A nanobody against the nitrate reductase chaperone NapD

The starting design is a nanobody that lies across the β-sheet of NapD, the periplasmic nitrate reductase chaperone of a Gemmatimonadota bacterium. All structures and binding outcomes here are computed predictions, not measurements.

Target: MPVCSYVVFPKPGQTRHLATQLAGMPGCSAEVPQEGEVLVLVTDTVTDAQEKALQADLQEMNDIQCMVMTFGAPDEMES

Starting nanobody: QVQLQESGGGLVQAGDSLRLSCAASGRITSNFIVGWFRQAPGKEREFVAASYGRQYYRDSVKGRFTISRNNAKNTVYLQMNSLKPEDTAVYYCVAIRIYPGPDGSRRDVPAYWGQGTQVTVSS

Computed backbone of the complex, before any changes:
């Protein structure tokens, strides 16, 4: 499975909580490279189906204002 | 190092349009996420729009605001239509450098911010 990377824009004040929550999800790691503004999410799931299910779960998380895929599936990166 | 300068803000009436521009002193390539945030008095800075291949918007501005970029001119734009008093804020341009590869974003995600331009929408 290809690794996917995202820059995540959290709701104000939620960056570290969101990073902890994401890091607890299977196949996910999350870092806050600069304090308080954005976080970096990397996913390494076993199958494409697991990655799609993860993306659907992430889309339902209220603390995420925006997720920008920076590395991943070629068709999605191109759009 | 990239320095960003916003322009195009001002005082307008509800329903009006404005176009914000963000001029960069350093090269903005396709490996940058570009975006706009805003901060109203007494509130924290909030996401408005971003562009990295695709365009992303805060729900409250979808259909009214459009982010675009001209890499040849080293400039990012925010077209704001159907402005409302709740859009009143200082608008900040941001550029976030991304290095290609699965670990690139984790190691070096420098963010460059402009100084802001005031947008005031009167009712």
């Amino acid at each position: 499975m290809p690794v996917c990377s995202y820059v995540v824009f959290p709701k104000p004040g939620q960056t570290r909580h969101l990073a902890t929550q994401l890091a607890g999800m299977p196949g996910c790691s999350a870092e806050v490279p600069q304090e308080g503004e954005v976080l970096v999410l990397v996913t390494d799931t076993v199958t494409d189906a697991q990655e799609k299910a993860l993306q659907a779960d992430l889309q339902e998380m209220n603390d995420i204002q925006c997720m920008v895929m920076t590395f991943g599936a070629p068709d999605e990166m191109e759009s | 190092q990239v320095q960003l300068q916003e322009s195009g803000g001002g005082l307008v009436q509800a329903g009006d349009s404005l176009r914000l521009s963000c001029a960069a002193s350093g090269r903005i390539t396709s490996n940058f996420i570009v975006g706009w945030f805003r901060q109203a008095p007494g509130k924290e800075r909030e996401f408005v729009a971003a562009s990295y291949g695709r365009q992303y918007y805060r729900d409250s501005v979808k259909g009214r605001f459009t982010i675009s970029r001209n890499n040849a001119k080293n400039t990012v734009y925010l077209q704001m239509n159907s402005l409302k008093p709740e859009d009143t804020a200082v608008y900040y341009c941001v550029a976030i450098r991304i290095y290609p590869g699965p670990d690139g974003s984790r190691r070096d995600v420098p963010a460059y911010w402009g100084q802001g331009t005031q947008v005031t929408v009167s009712s």

Residues are numbered sequentially along each chain, without an antibody numbering scheme. Nanobody I33 in CDR1, Y52 and Y56 in CDR2, F37 and F47 in the framework, and I96 in CDR3 together cover target V7, F9, C66 and V68. The rest of CDR3 reaches across the sheet, from target V3 and F71 to E31 and Q34. Every replacement is made in the nanobody, on the best design so far, called the template.

The first variant combines I33H, R54E and P102Q. I33 rests on target V7 and V68, R54 meets target S79, and P102 lies against target V3 and F71 while its backbone hydrogen-bonds to S5. Predicted affinity decreases sharply, and the variant has no reliable placement on the target. Polar histidine may suit the two valines poorly, but the three changes cannot be separated.

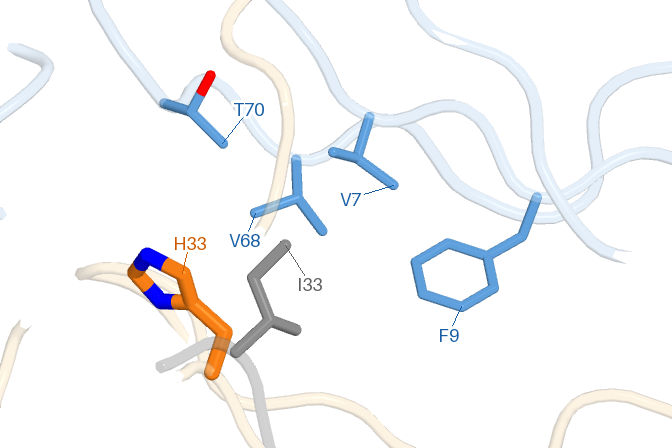
I33H laid onto the earlier pose near target V7, F9, V68 and T70, with the old side chain gray, the new one orange and target residues blue. Here and below, any dashes link polar atoms that lie close in one sampled model; a bond that most other predictions lack is treated as absent in the text.

P102G and S105R alter the same proline and a serine that hydrogen-bonds to target T70. The nanobody is predicted to end up binding better, and this variant becomes the template. G102 only grazes target F71, but R105 lies against target V3 and forms a salt bridge with D44, and the backbone of nanobody G104 takes over the bond to target S5. Glycine may let the loop settle where arginine can reach the acid, though neither replacement is tested alone.

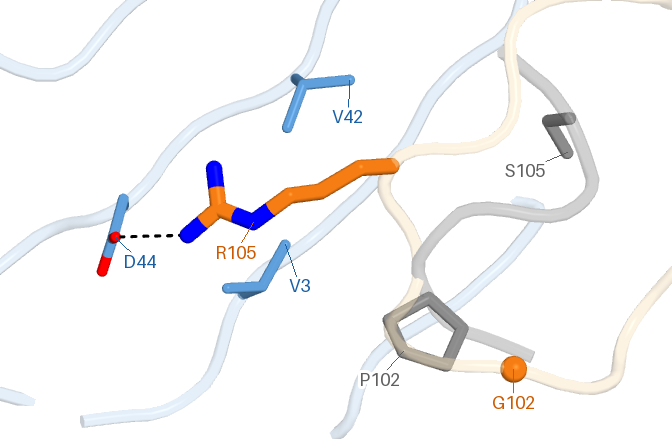
P102G and S105R near target V3, V42 and D44, with the old nanobody laid onto the new pose.

D103V and R106A replace two residues with little contact in this template: D103 brushes target V3 and F71, and R106 brushes V40. The predicted effect on binding is a reduction. V103 meets target F71 and A106 meets E31, V32 and P33, with a backbone hydrogen bond to E31. However, G104 loses its bond to target S5 and nanobody V109 leaves target P33, suggesting that the new contacts come at the cost of a rearranged loop.

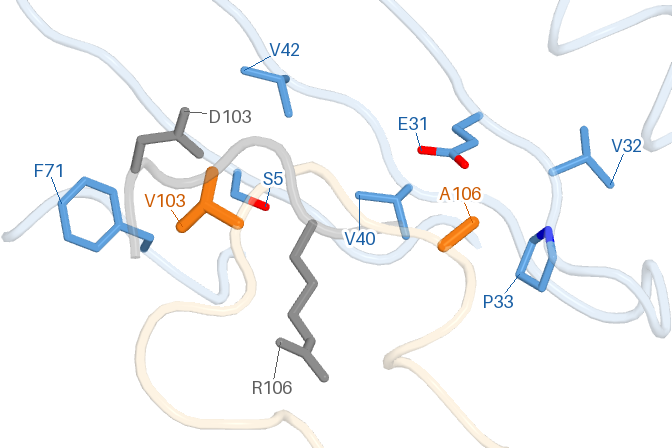
R106A and D103V near target E31, V32, P33 and F71, with the old nanobody laid onto the new pose.

A111L enlarges a CDR3 residue that scarcely reaches target Q34. Incorporating it is expected to boost affinity, and it is carried forward. Leucine fits against target P33, Q34 and V38, probably covering a mostly nonpolar ledge that alanine leaves open. Nanobody E44, A50 and R105 also gain packing against target G13, F9 and D44, respectively.

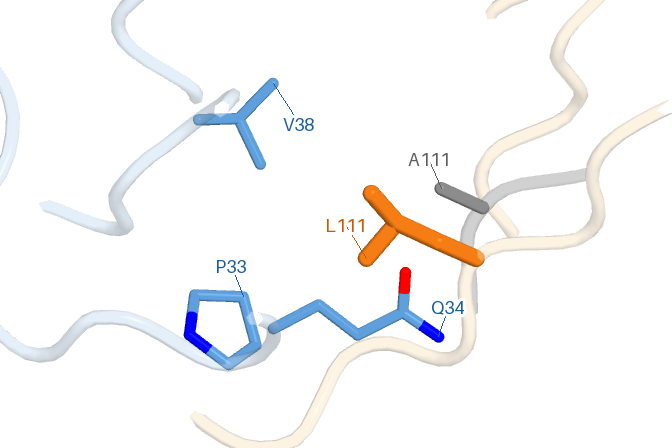
A111L beside target P33, Q34 and V38.

L111I exchanges that leucine, with its hold on target P33, Q34 and V38, for an isomer. Relative to the template, this seems to leave predicted complex formation unaffected, and leucine stays. Isoleucine keeps Q34 and V38 but misses P33, while nanobody R45 gains a salt bridge with target E37. Hydrophobic bulk appears to matter more here than exact branching.

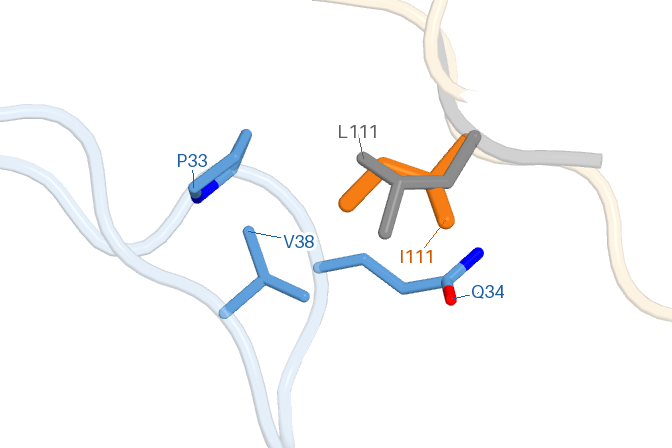
L111I beside target P33, Q34 and V38.

D103V is next made alone, removing the aspartate that grazes target V3 and F71. The modelled complex binds far less tightly than the template. Valine lies against target V40, while G104 loses its bond to target S5 and R105 leaves target V3. The aspartate's own contacts do not explain so large a loss. It may support the shape of the turn or favor an orientation toward water.

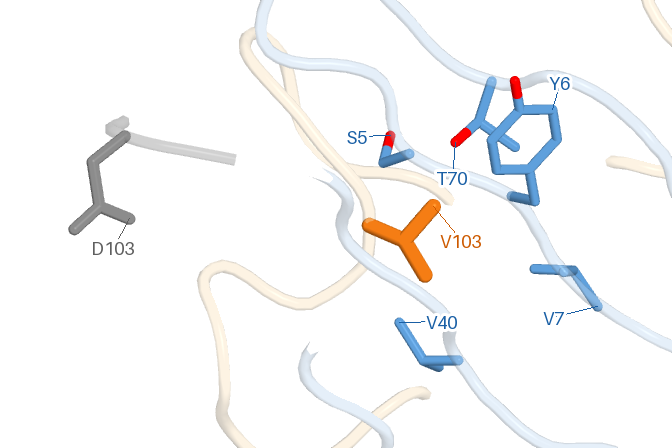
D103V near target S5, V7 and V40, with the old nanobody laid onto the new pose.

I98V, D103V and G104V together change an isoleucine resting on target T70, the same aspartate, and the glycine bonded to target S5. Computed affinity decreases steeply. V98 keeps T70, V103 finds no lasting partner, and V104 meets target V7, V40 and T70 without the backbone bond. R105 again leaves target V3. Two adjacent β-branched residues may distort the turn, although D103V alone already causes a large loss.

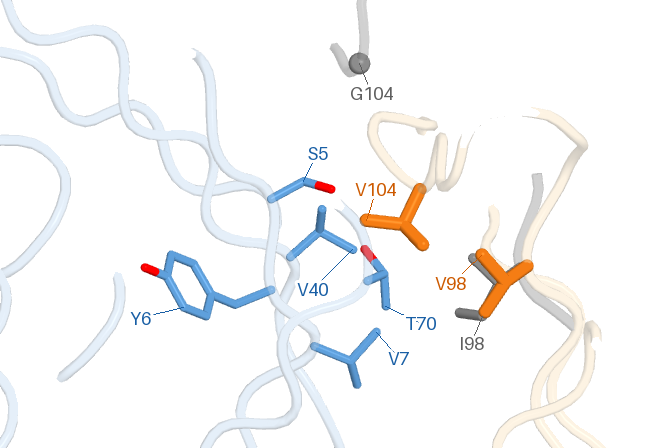
G104V and I98V near target S5, V7, V40 and T70, with the old nanobody laid onto the new pose.

G104V by itself adds a side chain where the backbone bonds to target S5. The nanobody ends up binding worse in the prediction. Valine touches target V3 and F71, but the hydrogen bond disappears and R105 sits less closely against target D44. Glycine probably allows a backbone geometry or a close approach that valine hinders.

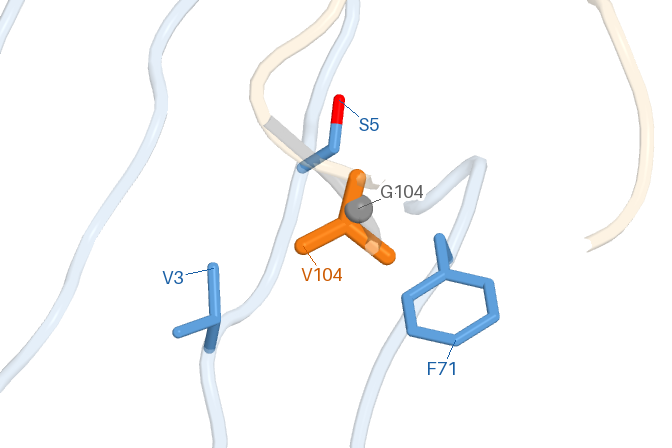
G104V beside target V3, S5 and F71.

I98V and D103V are then paired, changing the residue on target T70 and the one skimming V3 and F71. The computed effect is a large reduction in binding. V98 still meets T70 and V103 just reaches target S5, but the pose shifts, and nanobody E44, R45 and A50 lose contact with target G13, E37 and F9. The result resembles D103V alone and says little about I98V.

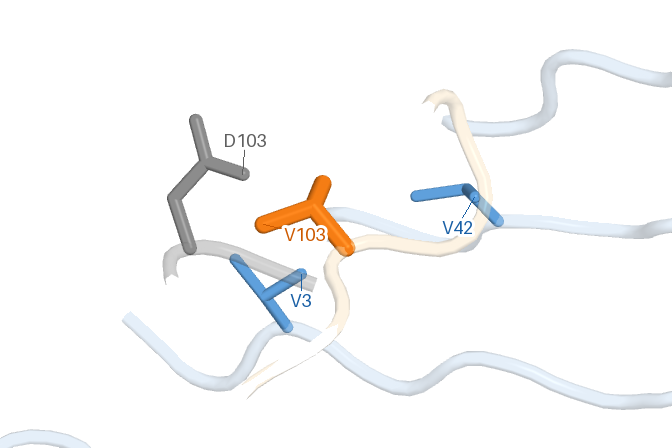
D103V near target V3 and V42, with the old nanobody laid onto the new pose.

I33R changes the CDR1 residue seated on target V7 and V68. Incorporating it is predicted to reduce affinity greatly, and no dependable binding arrangement emerges. The likely cause is a long, charged side chain forced onto a hydrophobic patch, where it would give up water without a compensating partner.

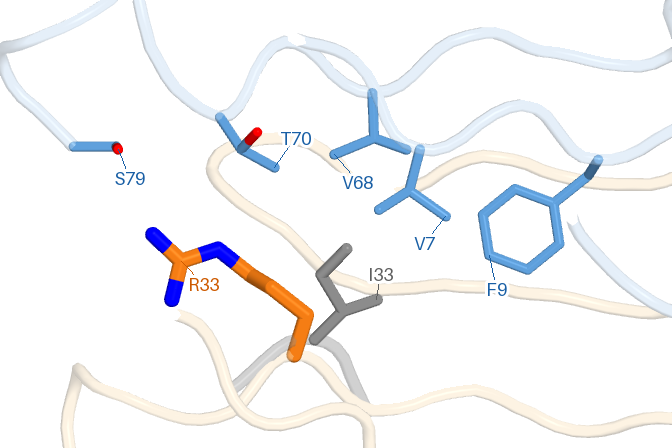
I33R laid onto the earlier pose near target V7, F9, V68 and T70.

V109L lengthens a residue that touches target P33 and V40. It seems to leave modelled complex formation about where it was, and the template is unchanged. Leucine keeps V40 but not P33. Nanobody R107 gains a salt bridge with target E31, while R105 loses some packing against target D44. Either aliphatic side chain apparently covers V40 adequately.

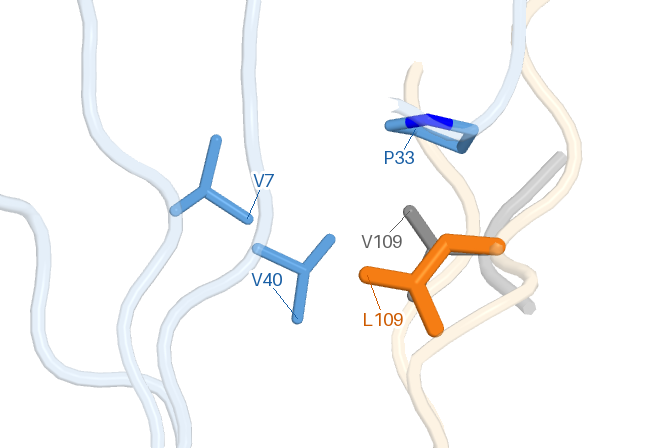
V109L beside target V7, P33 and V40.

D103V, G104V and L111I combine changes at the turn, near target V3, S5 and F71, with one at the ledge of P33, Q34 and V38. The complex is predicted to bind less tightly than the template. The pose moves: V103 has no persistent contact, V104 meets target V40 and T70, and I111 slides to target E35. Since L111I alone is neutral, the valines are the likelier cause, though the contacts do not explain why the loss is smaller than with D103V alone.

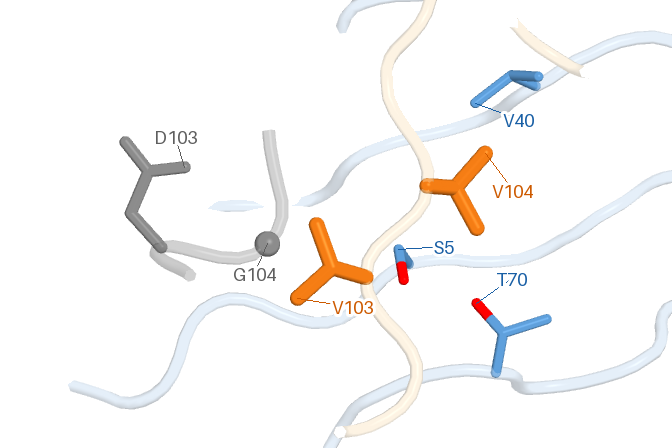
G104V and D103V near target S5, V40 and T70, with the old nanobody laid onto the new pose.

G104V and V109L replace the glycine bonded to target S5 and the valine on P33 and V40. Predicted affinity decreases. V104 meets target V3 and F71 without the backbone bond, L109 keeps V40, and R105 loses V3. This agrees with the single replacements and points to G104V as the liability.

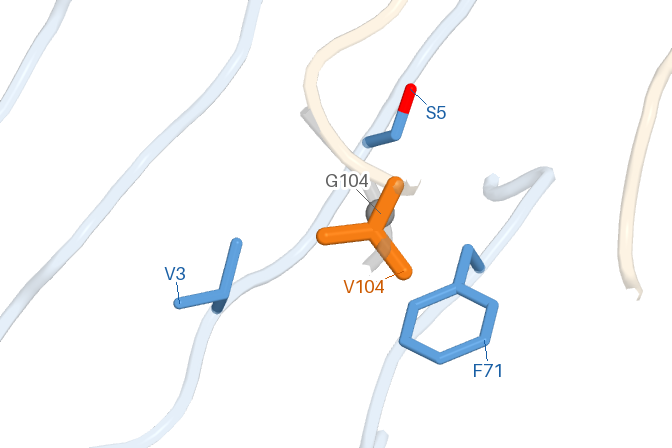
G104V beside target V3, S5 and F71.

Y56L and R105S remove a tyrosine that spans target C66 and V68 and the arginine that meets target V3 and D44. The nanobody is expected to bind much worse. L56 reaches only C66, and S105 has no stable partner. G104 also loses its bond to target S5, and R107 lets go of target S29 and V40. Reduced coverage of the sheet and the missing salt bridge could both contribute.

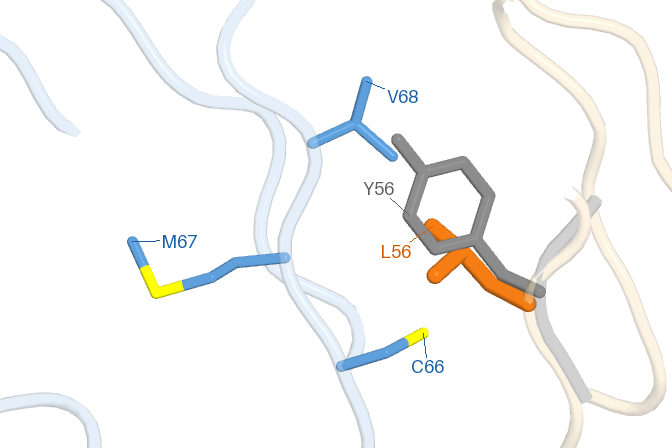
Y56L beside target C66, M67 and V68.

I98V, R107L and V109L come together. I98 rests on target T70, R107 hydrogen-bonds to target S29 and lies along E31, V40 and V42, and V109 touches target P33 and V40. The predicted effect is an improvement, and all three enter the template. V98 keeps T70, L109 keeps V40, and L107 covers S29, E31, V40 and V42. Nanobody F37 and I96 gain contact with target V38. Leucine at 107 plausibly suits the two target valines better than a charged residue does, but neither R107L nor I98V is isolated. The G104 bond to target S5 is lost here too, so it is evidently dispensable in this setting.

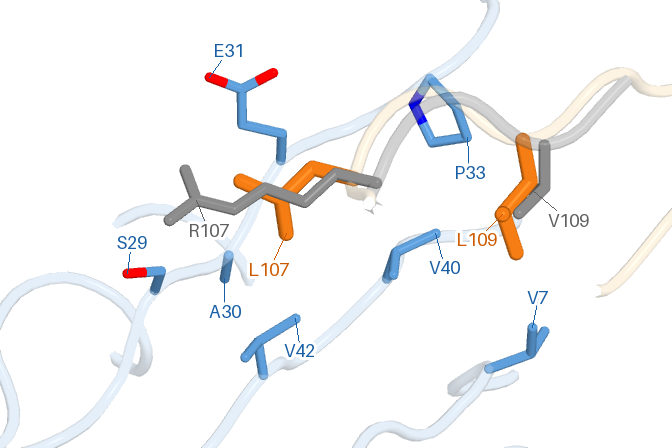
R107L and V109L near target S29, E31, P33, V40 and V42.

L109E changes the leucine now lying on target V40. Incorporating it reduces computed affinity severely. Glutamate leaves V40 and only skims target Q34, while nanobody F37, E44 and R105 lose contact with target V38, G13 and V3. The G104 bond to target S5 returns without rescuing the design. A carboxylate is probably costly to bury on a site that accepts valine or leucine.

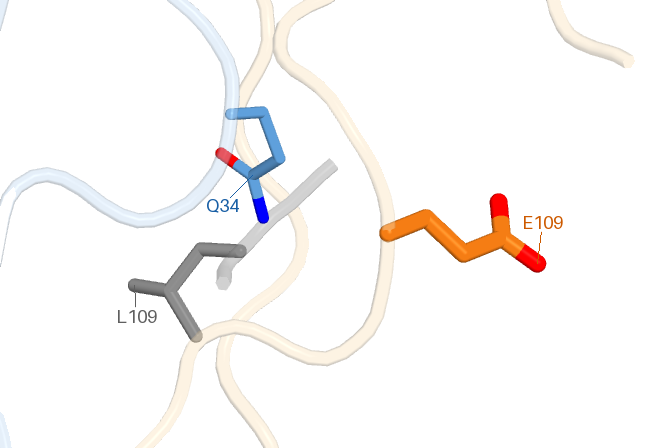
L109E near target Q34, with the old nanobody laid onto the new pose.

I96D alters the base of CDR3, where isoleucine nestles among target V7, F9 and V38. It seems to disfavor predicted complex formation strongly, leaving the nanobody without a credible position on the target. Aspartate would both shrink the side chain and put a charge among three nonpolar residues, which likely disrupts the core of the interface.

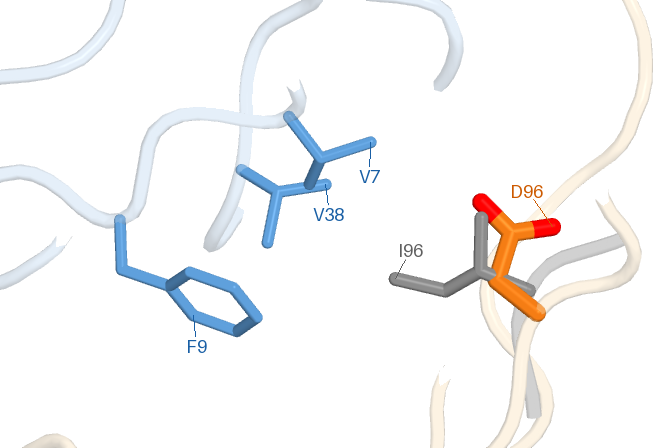
I96D beside target V7, F9 and V38.

Y52S, G104Y and L107S change a tyrosine on target V68 and T70, a glycine that now just brushes the region around target V3, S5 and F71, and the leucine over S29, E31, V40 and V42. The modelled complex binds less tightly than the template. Y104 meets target V3 and F71 and bonds through its backbone to S5, but S52 hardly reaches V68 and S107 keeps only E31 and V40. The serines may surrender more packing than the tyrosine adds, or position 104 may again resist bulk.

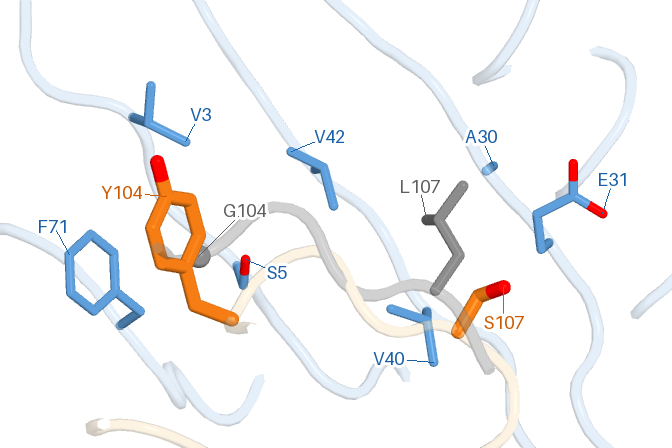
L107S and G104Y near target V3, S5, E31, V40, V42 and F71.

I33L, P100A and G102Q replace the isoleucine on target V7 and V68, a proline grazing T70 and F71, and a glycine grazing F71. Predicted affinity decreases. L33 keeps both valines and adds target F9, but nanobody I96 loses F9 and Y56 loses target C66. A100 has no regular contact, and Q102 remains marginal. Leucine may crowd its neighbors, or the proline and glycine may be needed to shape CDR3; this variant cannot distinguish the two.

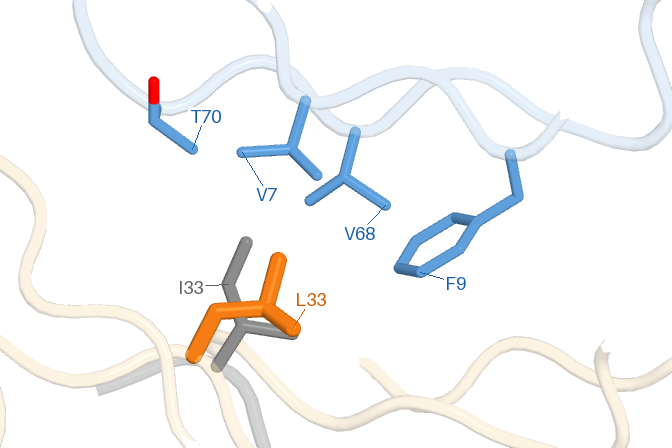
I33L beside target V7, F9, V68 and T70.

The best design overall carries I98V, P102G, S105R, R107L, V109L and A111L. It is predicted to bind far better than the starting nanobody, with a confidently modelled interface.

Final nanobody: QVQLQESGGGLVQAGDSLRLSCAASGRITSNFIVGWFRQAPGKEREFVAASYGRQYYRDSVKGRFTISRNNAKNTVYLQMNSLKPEDTAVYYCVAIRVYPGGDGRRLDLPLYWGQGTQVTVSS

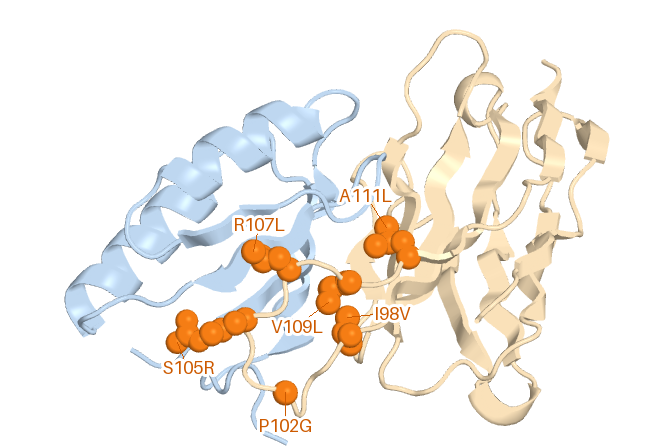
The final complex, with the target pale blue, the nanobody pale orange and side chains that differ from the start as orange spheres.

The predictions favor a binder that covers the exposed hydrophobic face of the NapD sheet. Aliphatic side chains carry much of this interface: isoleucine at 33 on target V7 and V68, isoleucine at 96 on V7, F9 and V38, valine or leucine at 109 on V40, and leucine or isoleucine at 111 near Q34 and V38. Combined replacements also support leucine at 107 over target V40 and V42, tyrosines at 52 and 56 around V68, and arginine at 105 paired with D44. Framework F37 and F47 flank target F9, though neither is varied.

The predictions disfavor charge on the hydrophobic face, as I33R, I96D and L109E each show. They also favor keeping D103 and G104, probably for the shape of the turn, and possibly P100 and G102 as well. Added hydrophobic bulk appears useful where it fills an open site such as 111, and is best avoided at 103 and 104, where valine can make new contacts and still weaken predicted binding.